# Mutations in a minibinder against an L,D-transpeptidase domain

The target is an L,D-transpeptidase catalytic domain-containing protein from Pseudomonadota. Its site spans several strands, short helical segments and adjoining loops, and the binder is a helical protein of 86 residues.

Target sequence: MSYTINVVRSADSGVLTFQHGSVSVDTKCWWDKEVKIDEGSYTGYATRMANKYNADGSKRQGIWLGVGVPVNNNARKANGIFIHKGTSAGWSDGCIVIEEKEVLKIWNAIEPKEIGNITIVVKDQSETVAAPPRPIQPMGKTQFHWICHIRGKKYSLNSMSKYSGLKDF

Starting binder: GRKEEIKKFIYENLDKELGKMGKVVFTPRDLVKAIYLLIERLKREARNEEDEERRQFLEEVLDDLRYLMDEVAREFGVDIEEVESE

Computed backbone of the complex, before any changes:
Amino acid sequence: MSYTINVVRSADSGVLTFQHGSVSVDTKCWWDKEVKIDEGSYTGYATRMANKYNADGSKRQGIWLGVGVPVNNNARKANGIFIHKGTSAGWSDGCIVIEEKEVLKIWNAIEPKEIGNITIVVKDQSETVAAPPRPIQPMGKTQFHWICHIRGKKYSLNSMSKYSGLKDF
Amino acid sequence: GRKEEIKKFIYENLDKELGKMGKVVFTPRDLVKAIYLLIERLKREARNEEDEERRQFLEEVLDDLRYLMDEVAREFGVDIEEVESE
């Protein structure tokens, strides 16, 4: 049984597609602006990443592209390139990133895991990917004490009040 | 602990990035930009880091910053792709 993932890249983002049975993914993707894998066909492996973790402590799901991936017009080879979760170029360390729900759909559909049963096709194209809708923005937050939750940790933005009009409360 | 080290590192370095902007009052877009710039700098640092323990620490910091960037952008309607394209 074999699977195919197609990646078509434009200037700032791309489209990743996957189809198998009833599972269909057609989603926006990003990569590291300084680390761009060459166009080509790669053997992929549905696996778990060595150094990235989910909130529950398990290793993140990813599609590994194997060893010796040419980067920046064959300027070097990389061994740690994955397709994994992320929502923008900043999420990438040279990897191709897509939204978590989409990578999980693909990863869960691929059986067996840990073998080279995926063909990943990467192509460049001049056409621009349509921009997603802008999120609705909250209003009137001049006195807001802002706490962000990241992987079960809380970060307080009030500790950065030195550079903003927002103050500790 | 490890979590407190990461938090302290993030606050200290993000404070420095915000300071480079030369502003007294920051918008949510300014904060997303500062987080993005810090992410990009740390990605380069981690790529060149030979010490495995240091590299792993930076990877954990990067993860937290990426989630932080996403949370700020979502909460305040900032388009990260626009910020990254500047």
């Amino acid at each position: 049984m074999s699977y195919t993932i197609n990646v078509v890249r434009s200037a700032d983002s791309g489209v990743l597609t996957f189809q198998h049975g009833s599972v269909s993914v057609d989603t926006k993707c990003w990569w590291d602006k300084e680390v761009k894998i060459d166009e080509g066909s790669y053997t992929g492996y549905a696996t778990r990443m060595a150094n990235k973790y989910n909130a529950d402590g398990s290793k993140r799901q990813g599609i590994w592209l194997g060893v010796g991936v040419p980067v920046n017009n064959n300027a070097r080879k990389a061994n740690g390139i994955f397709i994994h979760k992320g929502t923008s170029a900043g999420w990438s360390d040279g990897c191709i990133v897509i939204e978590e729900k989409e990578v999980l759909k693909i990863w869960n559909a691929i059986e067996p895991k840990e073998i080279g049963n995926i063909t990943i096709v990467v192509k460049d194209q001049s056409e621009t990917v349509a921009a997603p809708p802008r999120p609705i923005q909250p209003m009137g937050k001049t006195q807001f004490h802002w706490i962000c939750h990241i992987r079960g940790k809380k970060y307080s933005l009030n500790s950065m009040s030195k550079y903003s009009g927002l103050k500790d409360f | 602990g490890r979590k407190e080290e990461i938090k302290k590192f993030i606050y200290e370095n993000l404070d420095k990035e915000l300071g480079k902007m030369g502003k007294v009052v920051f918008t949510p877009r300014d904060l997303v930009k500062a987080i993005y710039l810090l992410i990009e700098r740390l990605k380069r640092e981690a790529r060149n880091e030979e010490d495995e323990e240091r590299r792993q620490f930076l990877e954990e910091v990067l993860d937290d910053l990426r989630y932080l960037m996403d949370e700020v952008a979502r909460e305040f309607g900032v388009d990260i792709e626009e910020v990254e394209s500047e």

All structures here are predictions, and each outcome is computed from them, not measured. Every mutant is made from, and compared with, the best binder so far, called the working design.

1. E84I ranks higher and becomes the working design. In helix 4 of the binder, Glu84 hydrogen-bonds to target Lys33, Ser88, Ala89 and Gly90, whereas isoleucine only grazes Ser88 and Ala89. Binder Lys43 gains a hydrogen bond to the target's Ala89 backbone. Removing a charge may ease the cost of shedding water, but the contacts do not clearly explain the gain.

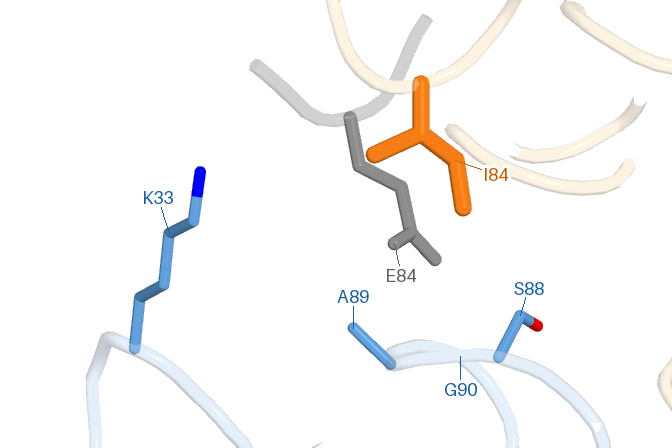
E84I near target Lys33, Ser88, Ala89 and Gly90, with the old side chain gray, the new one orange and target residues blue. Each close-up shows one of several predicted models, with close polar atoms joined by dashes; the discussion ignores those that don't recur across predictions.

2. R44E with R66H ranks far lower and is discarded. Binder Arg44, in helix 2, forms a salt bridge with target Glu34; Arg66, in helix 3, bonds to the target's Gly90 backbone and rests on Trp91. The mutant has no reliable pose. Glutamate could repel Glu34, and histidine may lack arginine's reach.

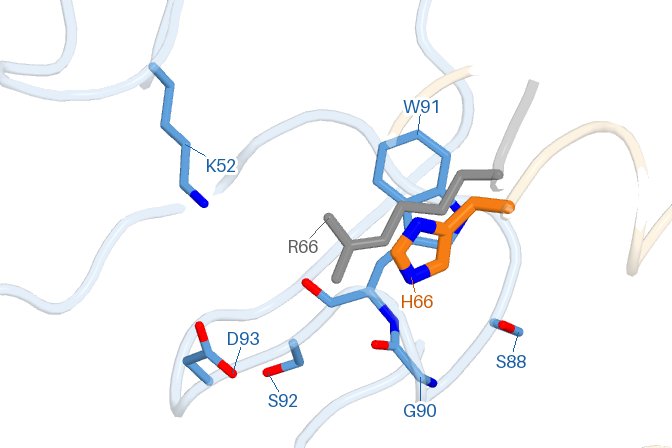
R66H near target Lys52, Gly90, Trp91 and Asp93.

3. I10L with Y36N underperforms badly in silico and is dropped. Binder Ile10, in helix 1, lies against target Tyr155, while Tyr36, in helix 2, skims Gly90. Neither replacement keeps a steady contact, and the binder shifts, losing its salt bridge to target Lys52. Either mutation might disturb how the helices sit.

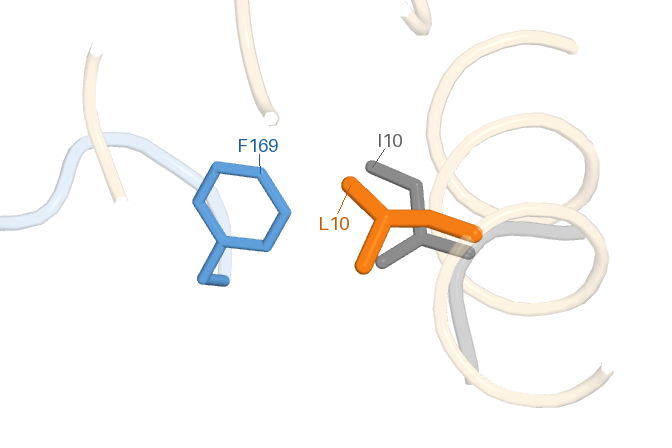
I10L and target Phe169, with the old binder laid onto the new pose.

4. K3E with E60D is predicted to strengthen binding, and both are kept. Binder residue 3 touches target Lys153 before and after, so an acid plausibly suits this positive neighbor better. Residue 60, in helix 3, still only brushes target Arg151, and binder Leu68 gains contact with target Tyr155. The two contributions cannot be separated.

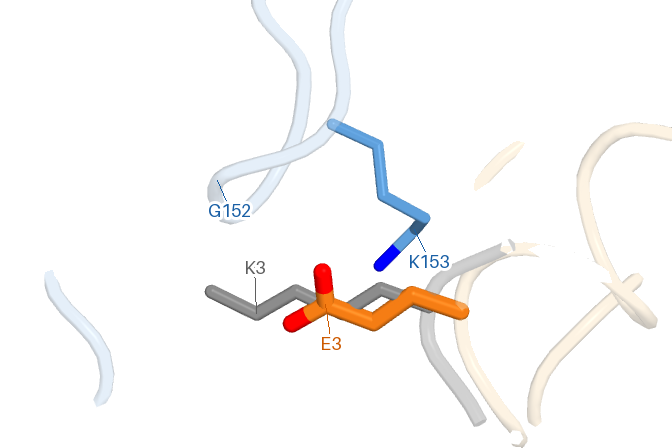
K3E beside target Gly152 and Lys153.

5. L14V leaves the ranking about level, and the working design stands. Leu14, in the binder's first helix, meets target Leu166; the shorter valine just reaches Met160. Binder Leu68 picks up target Trp146 while Leu31 loses Phe144, so gains and losses may cancel.

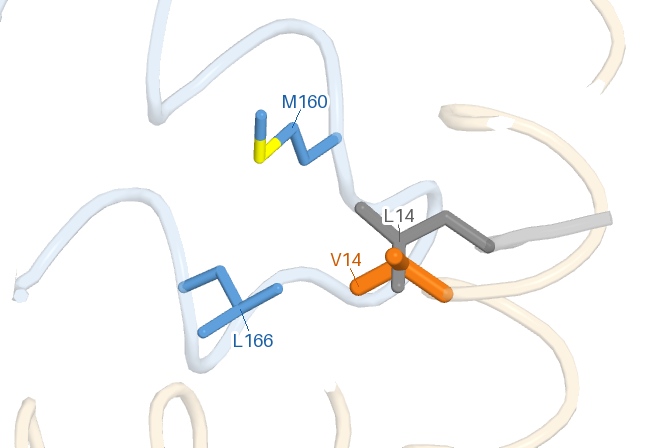
L14V near target Met160 and Leu166.

6. R47Y with E81M is predicted to weaken binding sharply and is not retained. Binder Arg47 pairs with target Asp32, Glu34 and Asp93. Binder Glu81 pairs with target Lys28 and Arg134 and hydrogen-bonds to Trp30. Neutral replacements can form none of these salt bridges, a likely reason that no dependable pose emerges.

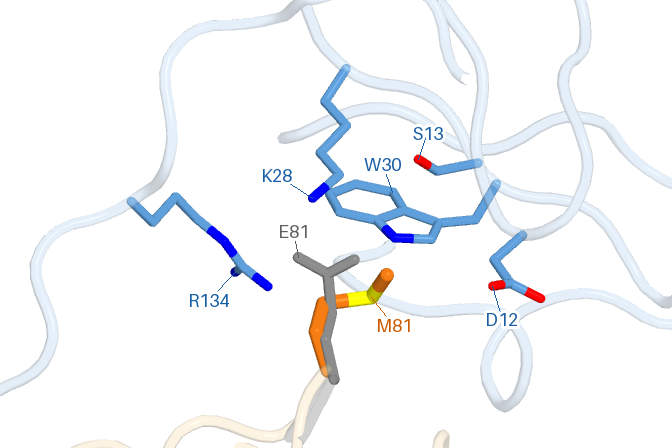
E81M near target Lys28, Trp30 and Arg134, with the mutant laid onto the earlier pose.

7. D64S with E82L outperforms the working design in silico and replaces it. Binder Asp64, in helix 3, pairs with target Arg151 and Lys153 and bonds to Tyr155; serine instead bonds to the His149 backbone. The binder shifts, bringing its Glu3 from target Lys153 to Ile150 and Tyr155. A small hydroxyl side chain may permit a better fit against the strand. Residue 82 has no steady contact in either form, though an indirect effect remains possible.

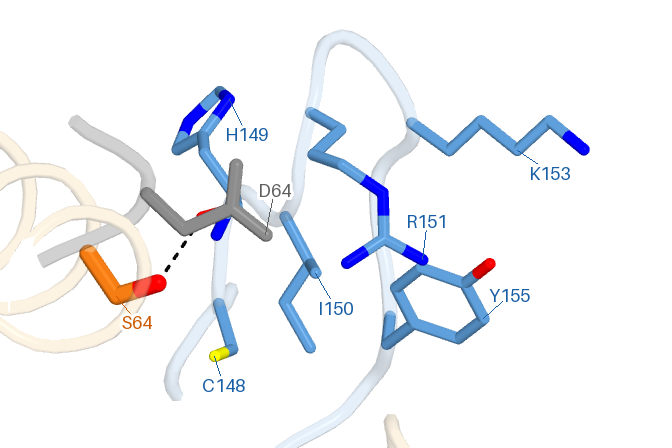
D64S among target His149, Ile150, Arg151, Lys153 and Tyr155.

8. D15A with K43E falls far down the ranking and is set aside, with no trustworthy pose. Binder Asp15 rests on target Tyr163, while Lys43 pairs with target Asp32 and bonds to the backbone of Ala89 and Ser92. Glutamate cannot donate those bonds and would face a like charge, although the trimming of Asp15 may also matter.

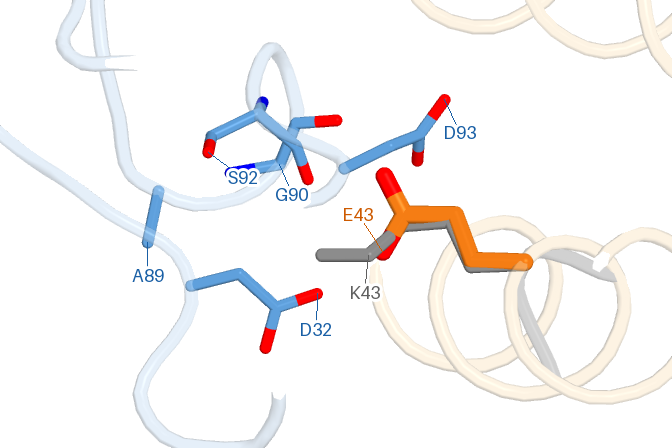
K43E near target Asp32, Ala89 and Ser92, with the mutant laid onto the earlier pose.

9. R2F with L68I makes little difference in silico and is not adopted. At the binder's N-terminus, phenylalanine removes a like-charge approach to target Arg151 and lies against it and Ile150, with no net benefit. In helix 3, isoleucine keeps leucine's contact with target Trp146.

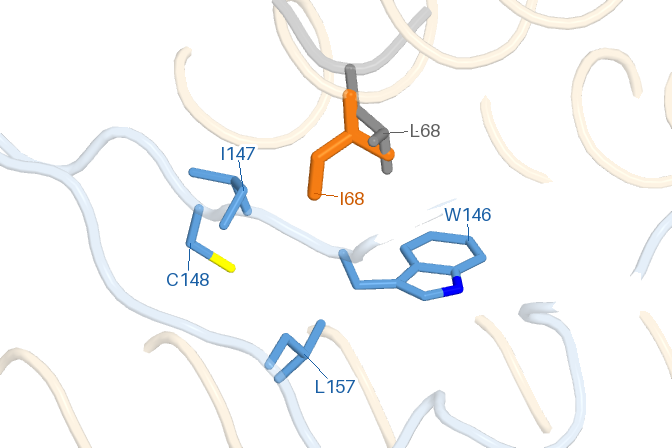
L68I near target Trp146, Cys148 and Leu157.

10. V25R with G77M ranks about the same, leaving the working design unchanged. Both binder positions lie in loops and start with little or no target contact. Arg25 adds a salt bridge to target Asp168, and Met77 meets Pro138. Such peripheral contacts may be too exposed or mobile to help.

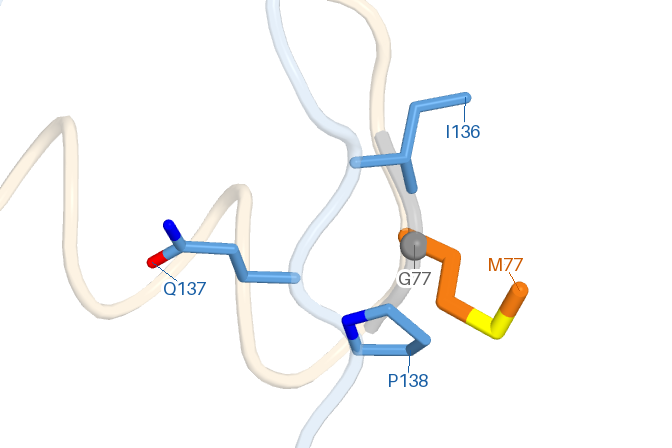
G77M beside target Ile136, Gln137 and Pro138.

11. E3K with D60E, reversing mutant 4, ranks much lower and is rejected. Binder Glu3 now hydrogen-bonds to target Tyr155, and Asp60 pairs with Arg151. The mutant finds no credible pose. Lysine brings positive charge to a basic region, and the longer acid may fit Arg151 less well.

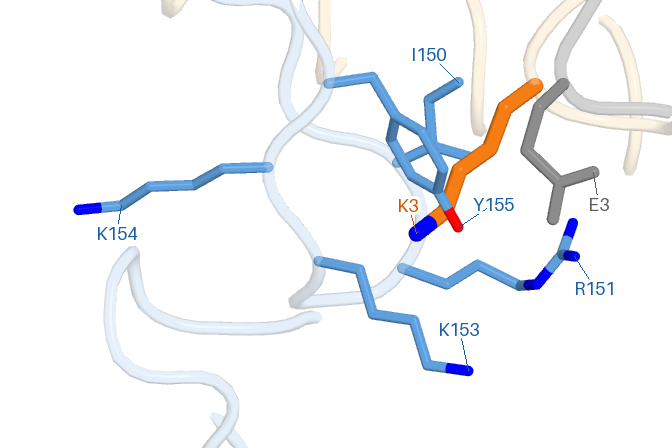
E3K near target Ile150, Arg151, Lys153 and Tyr155, with the mutant laid onto the earlier pose.

12. K7L with Y11K has little effect on predicted binding and is not carried forward. In binder helix 1, Leu7 gives up a bond to the target's Ser156 backbone but extends its nonpolar contacts to Ile150 and Tyr155. Lys11 touches only target Ser159, where tyrosine covers Leu157, Met160 and Tyr163 and bonds to the Asn158 backbone. Better packing at one position may offset losses at the other.

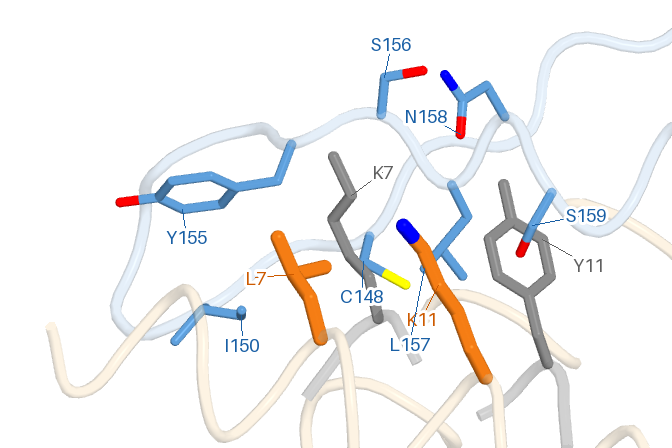
K7L and Y11K along target Ile150, Tyr155, Leu157 and Ser159.

13. D70I with V72I strongly underperforms in silico and is abandoned, its placement uncertain. In binder helix 3, Asp70 hydrogen-bonds to target Thr87 and Trp91, and Val72 sits against Phe144. Isoleucine at 70 cannot accept those bonds, while the extra carbon at 72 could cause crowding.

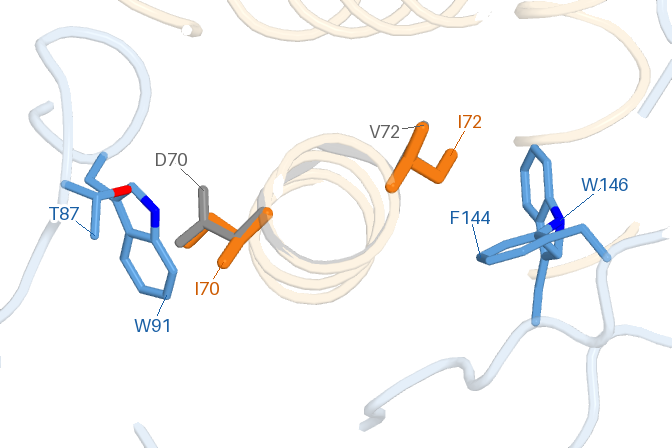
D70I and V72I near target Thr87, Trp91, Phe144 and Trp146, with the mutant laid onto the earlier pose.

14. E3R with L68I is predicted to weaken binding greatly, so the working design stays. Binder Arg3 still touches target Ile150 and Tyr155 but loses the hydrogen bond to the latter; Ile68 retains target Trp146. Since L68I is tolerated in mutant 9, albeit with another partner, Arg3 is the likelier cause. Mutants 4 and 11 also fit a preference for an acid here.

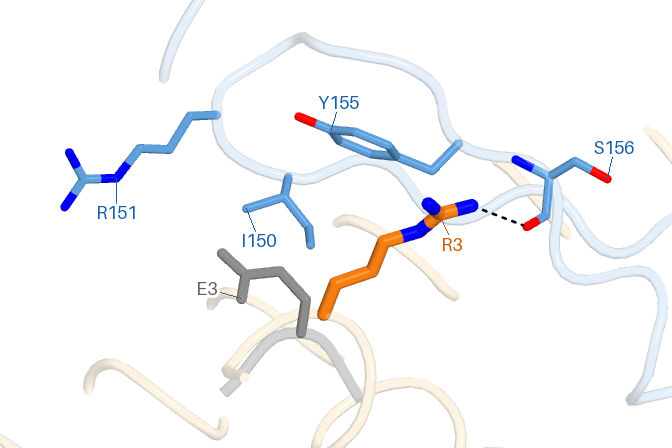
E3R near target Ile150, Arg151 and Tyr155.

15. V25G holds roughly the same rank and is not kept. Neither side chain makes steady target contact from this binder loop. Together with mutant 10, this suggests a tolerant position.

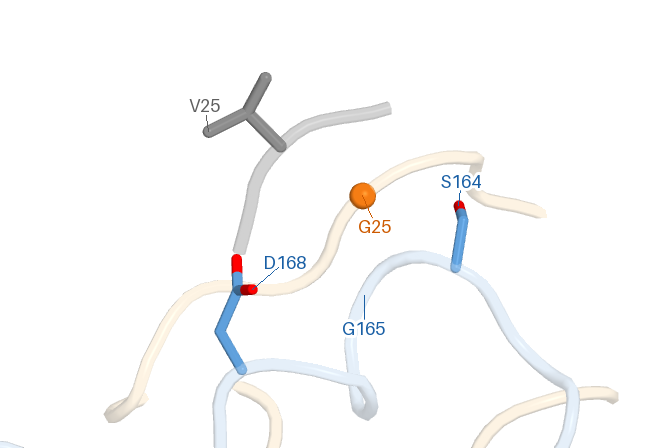
V25G near target Ser164, Gly165 and Asp168.

16. R44V with D79Y ranks far below the working design and is discarded. Valine loses the salt bridge from binder Arg44 to target Glu34. Tyr79, in a binder loop previously without steady contact, meets target Ala50 as the pose shifts. Mutant 2 also loses Arg44 and drops steeply, suggesting that the bridge matters, though neither isolates it.

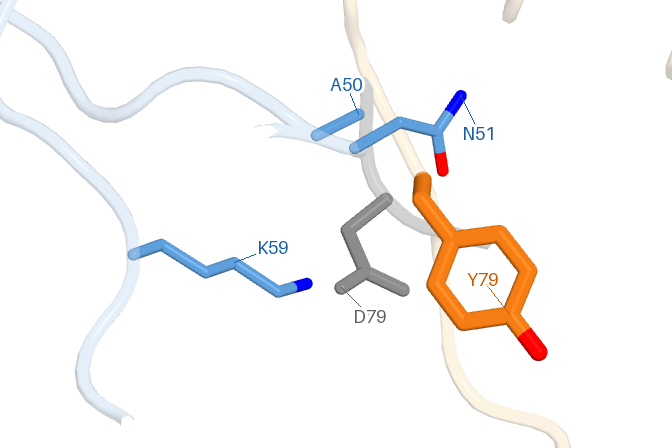
D79Y near target Ala50, Asn51 and Lys59, with the old binder laid onto the new pose.

17. D70I with R74N underperforms by a wide margin in silico and is dropped, lacking a reliable pose. Binder Arg74 has no steady target contact, whereas Asp70 bonds to target Thr87 and Trp91. The similar result of mutant 13 points to the shared loss of Asp70, without proving it.

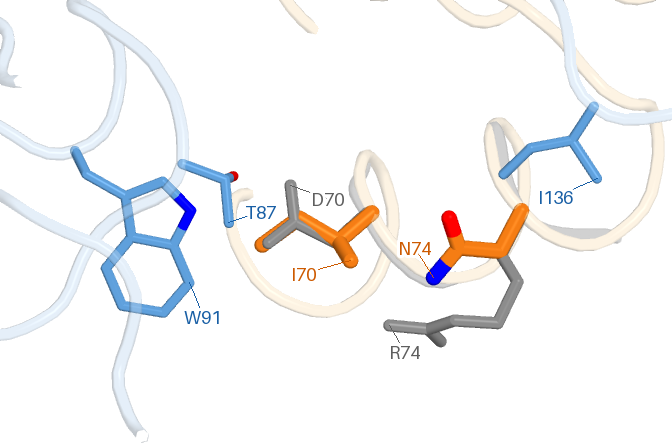
D70I and R74N near target Thr87, Trp91 and Ile136, with the mutant laid onto the earlier pose.

The best design overall is mutant 7, which carries K3E, E60D, D64S, E82L and E84I. It ranks far above the start, and its interface is predicted with confidence.

Final binder: GREEEIKKFIYENLDKELGKMGKVVFTPRDLVKAIYLLIERLKREARNEEDEERRQFLEDVLDSLRYLMDEVAREFGVDIELVISE

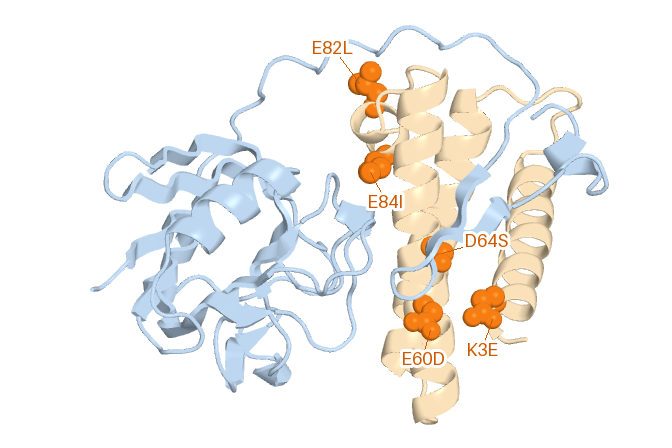
The final complex, with the target pale blue, the binder pale orange and side chains that differ from the start as orange spheres.

The predictions favor charges matched to each part of this target. Binder Lys43, Arg44 and Arg47 face the acidic target pair Asp32 and Glu34. Binder Asp60 meets target Arg151, Glu81 meets Lys28, and Glu3 bonds to Tyr155 beside the basic region.

Between these patches, the models favor a small polar residue at binder position 64 for the target's His149 backbone, and a hydrogen-bond acceptor at 70 for Thr87 and Trp91. Binder Arg66 and Tyr67 also lie against that tryptophan. Nonpolar binder residues 14, 31, 68, 72 and 76 cover target Trp146 and Phe144, while isoleucine ranks above glutamate at 84.

Most of these preferences are inferred from paired mutations. The changes they argue against are a positive charge at binder position 3, loss of the basic residues on helix 2, and a nonpolar residue at 70. Extra contacts from loop positions 25 and 77 bring no predicted advantage.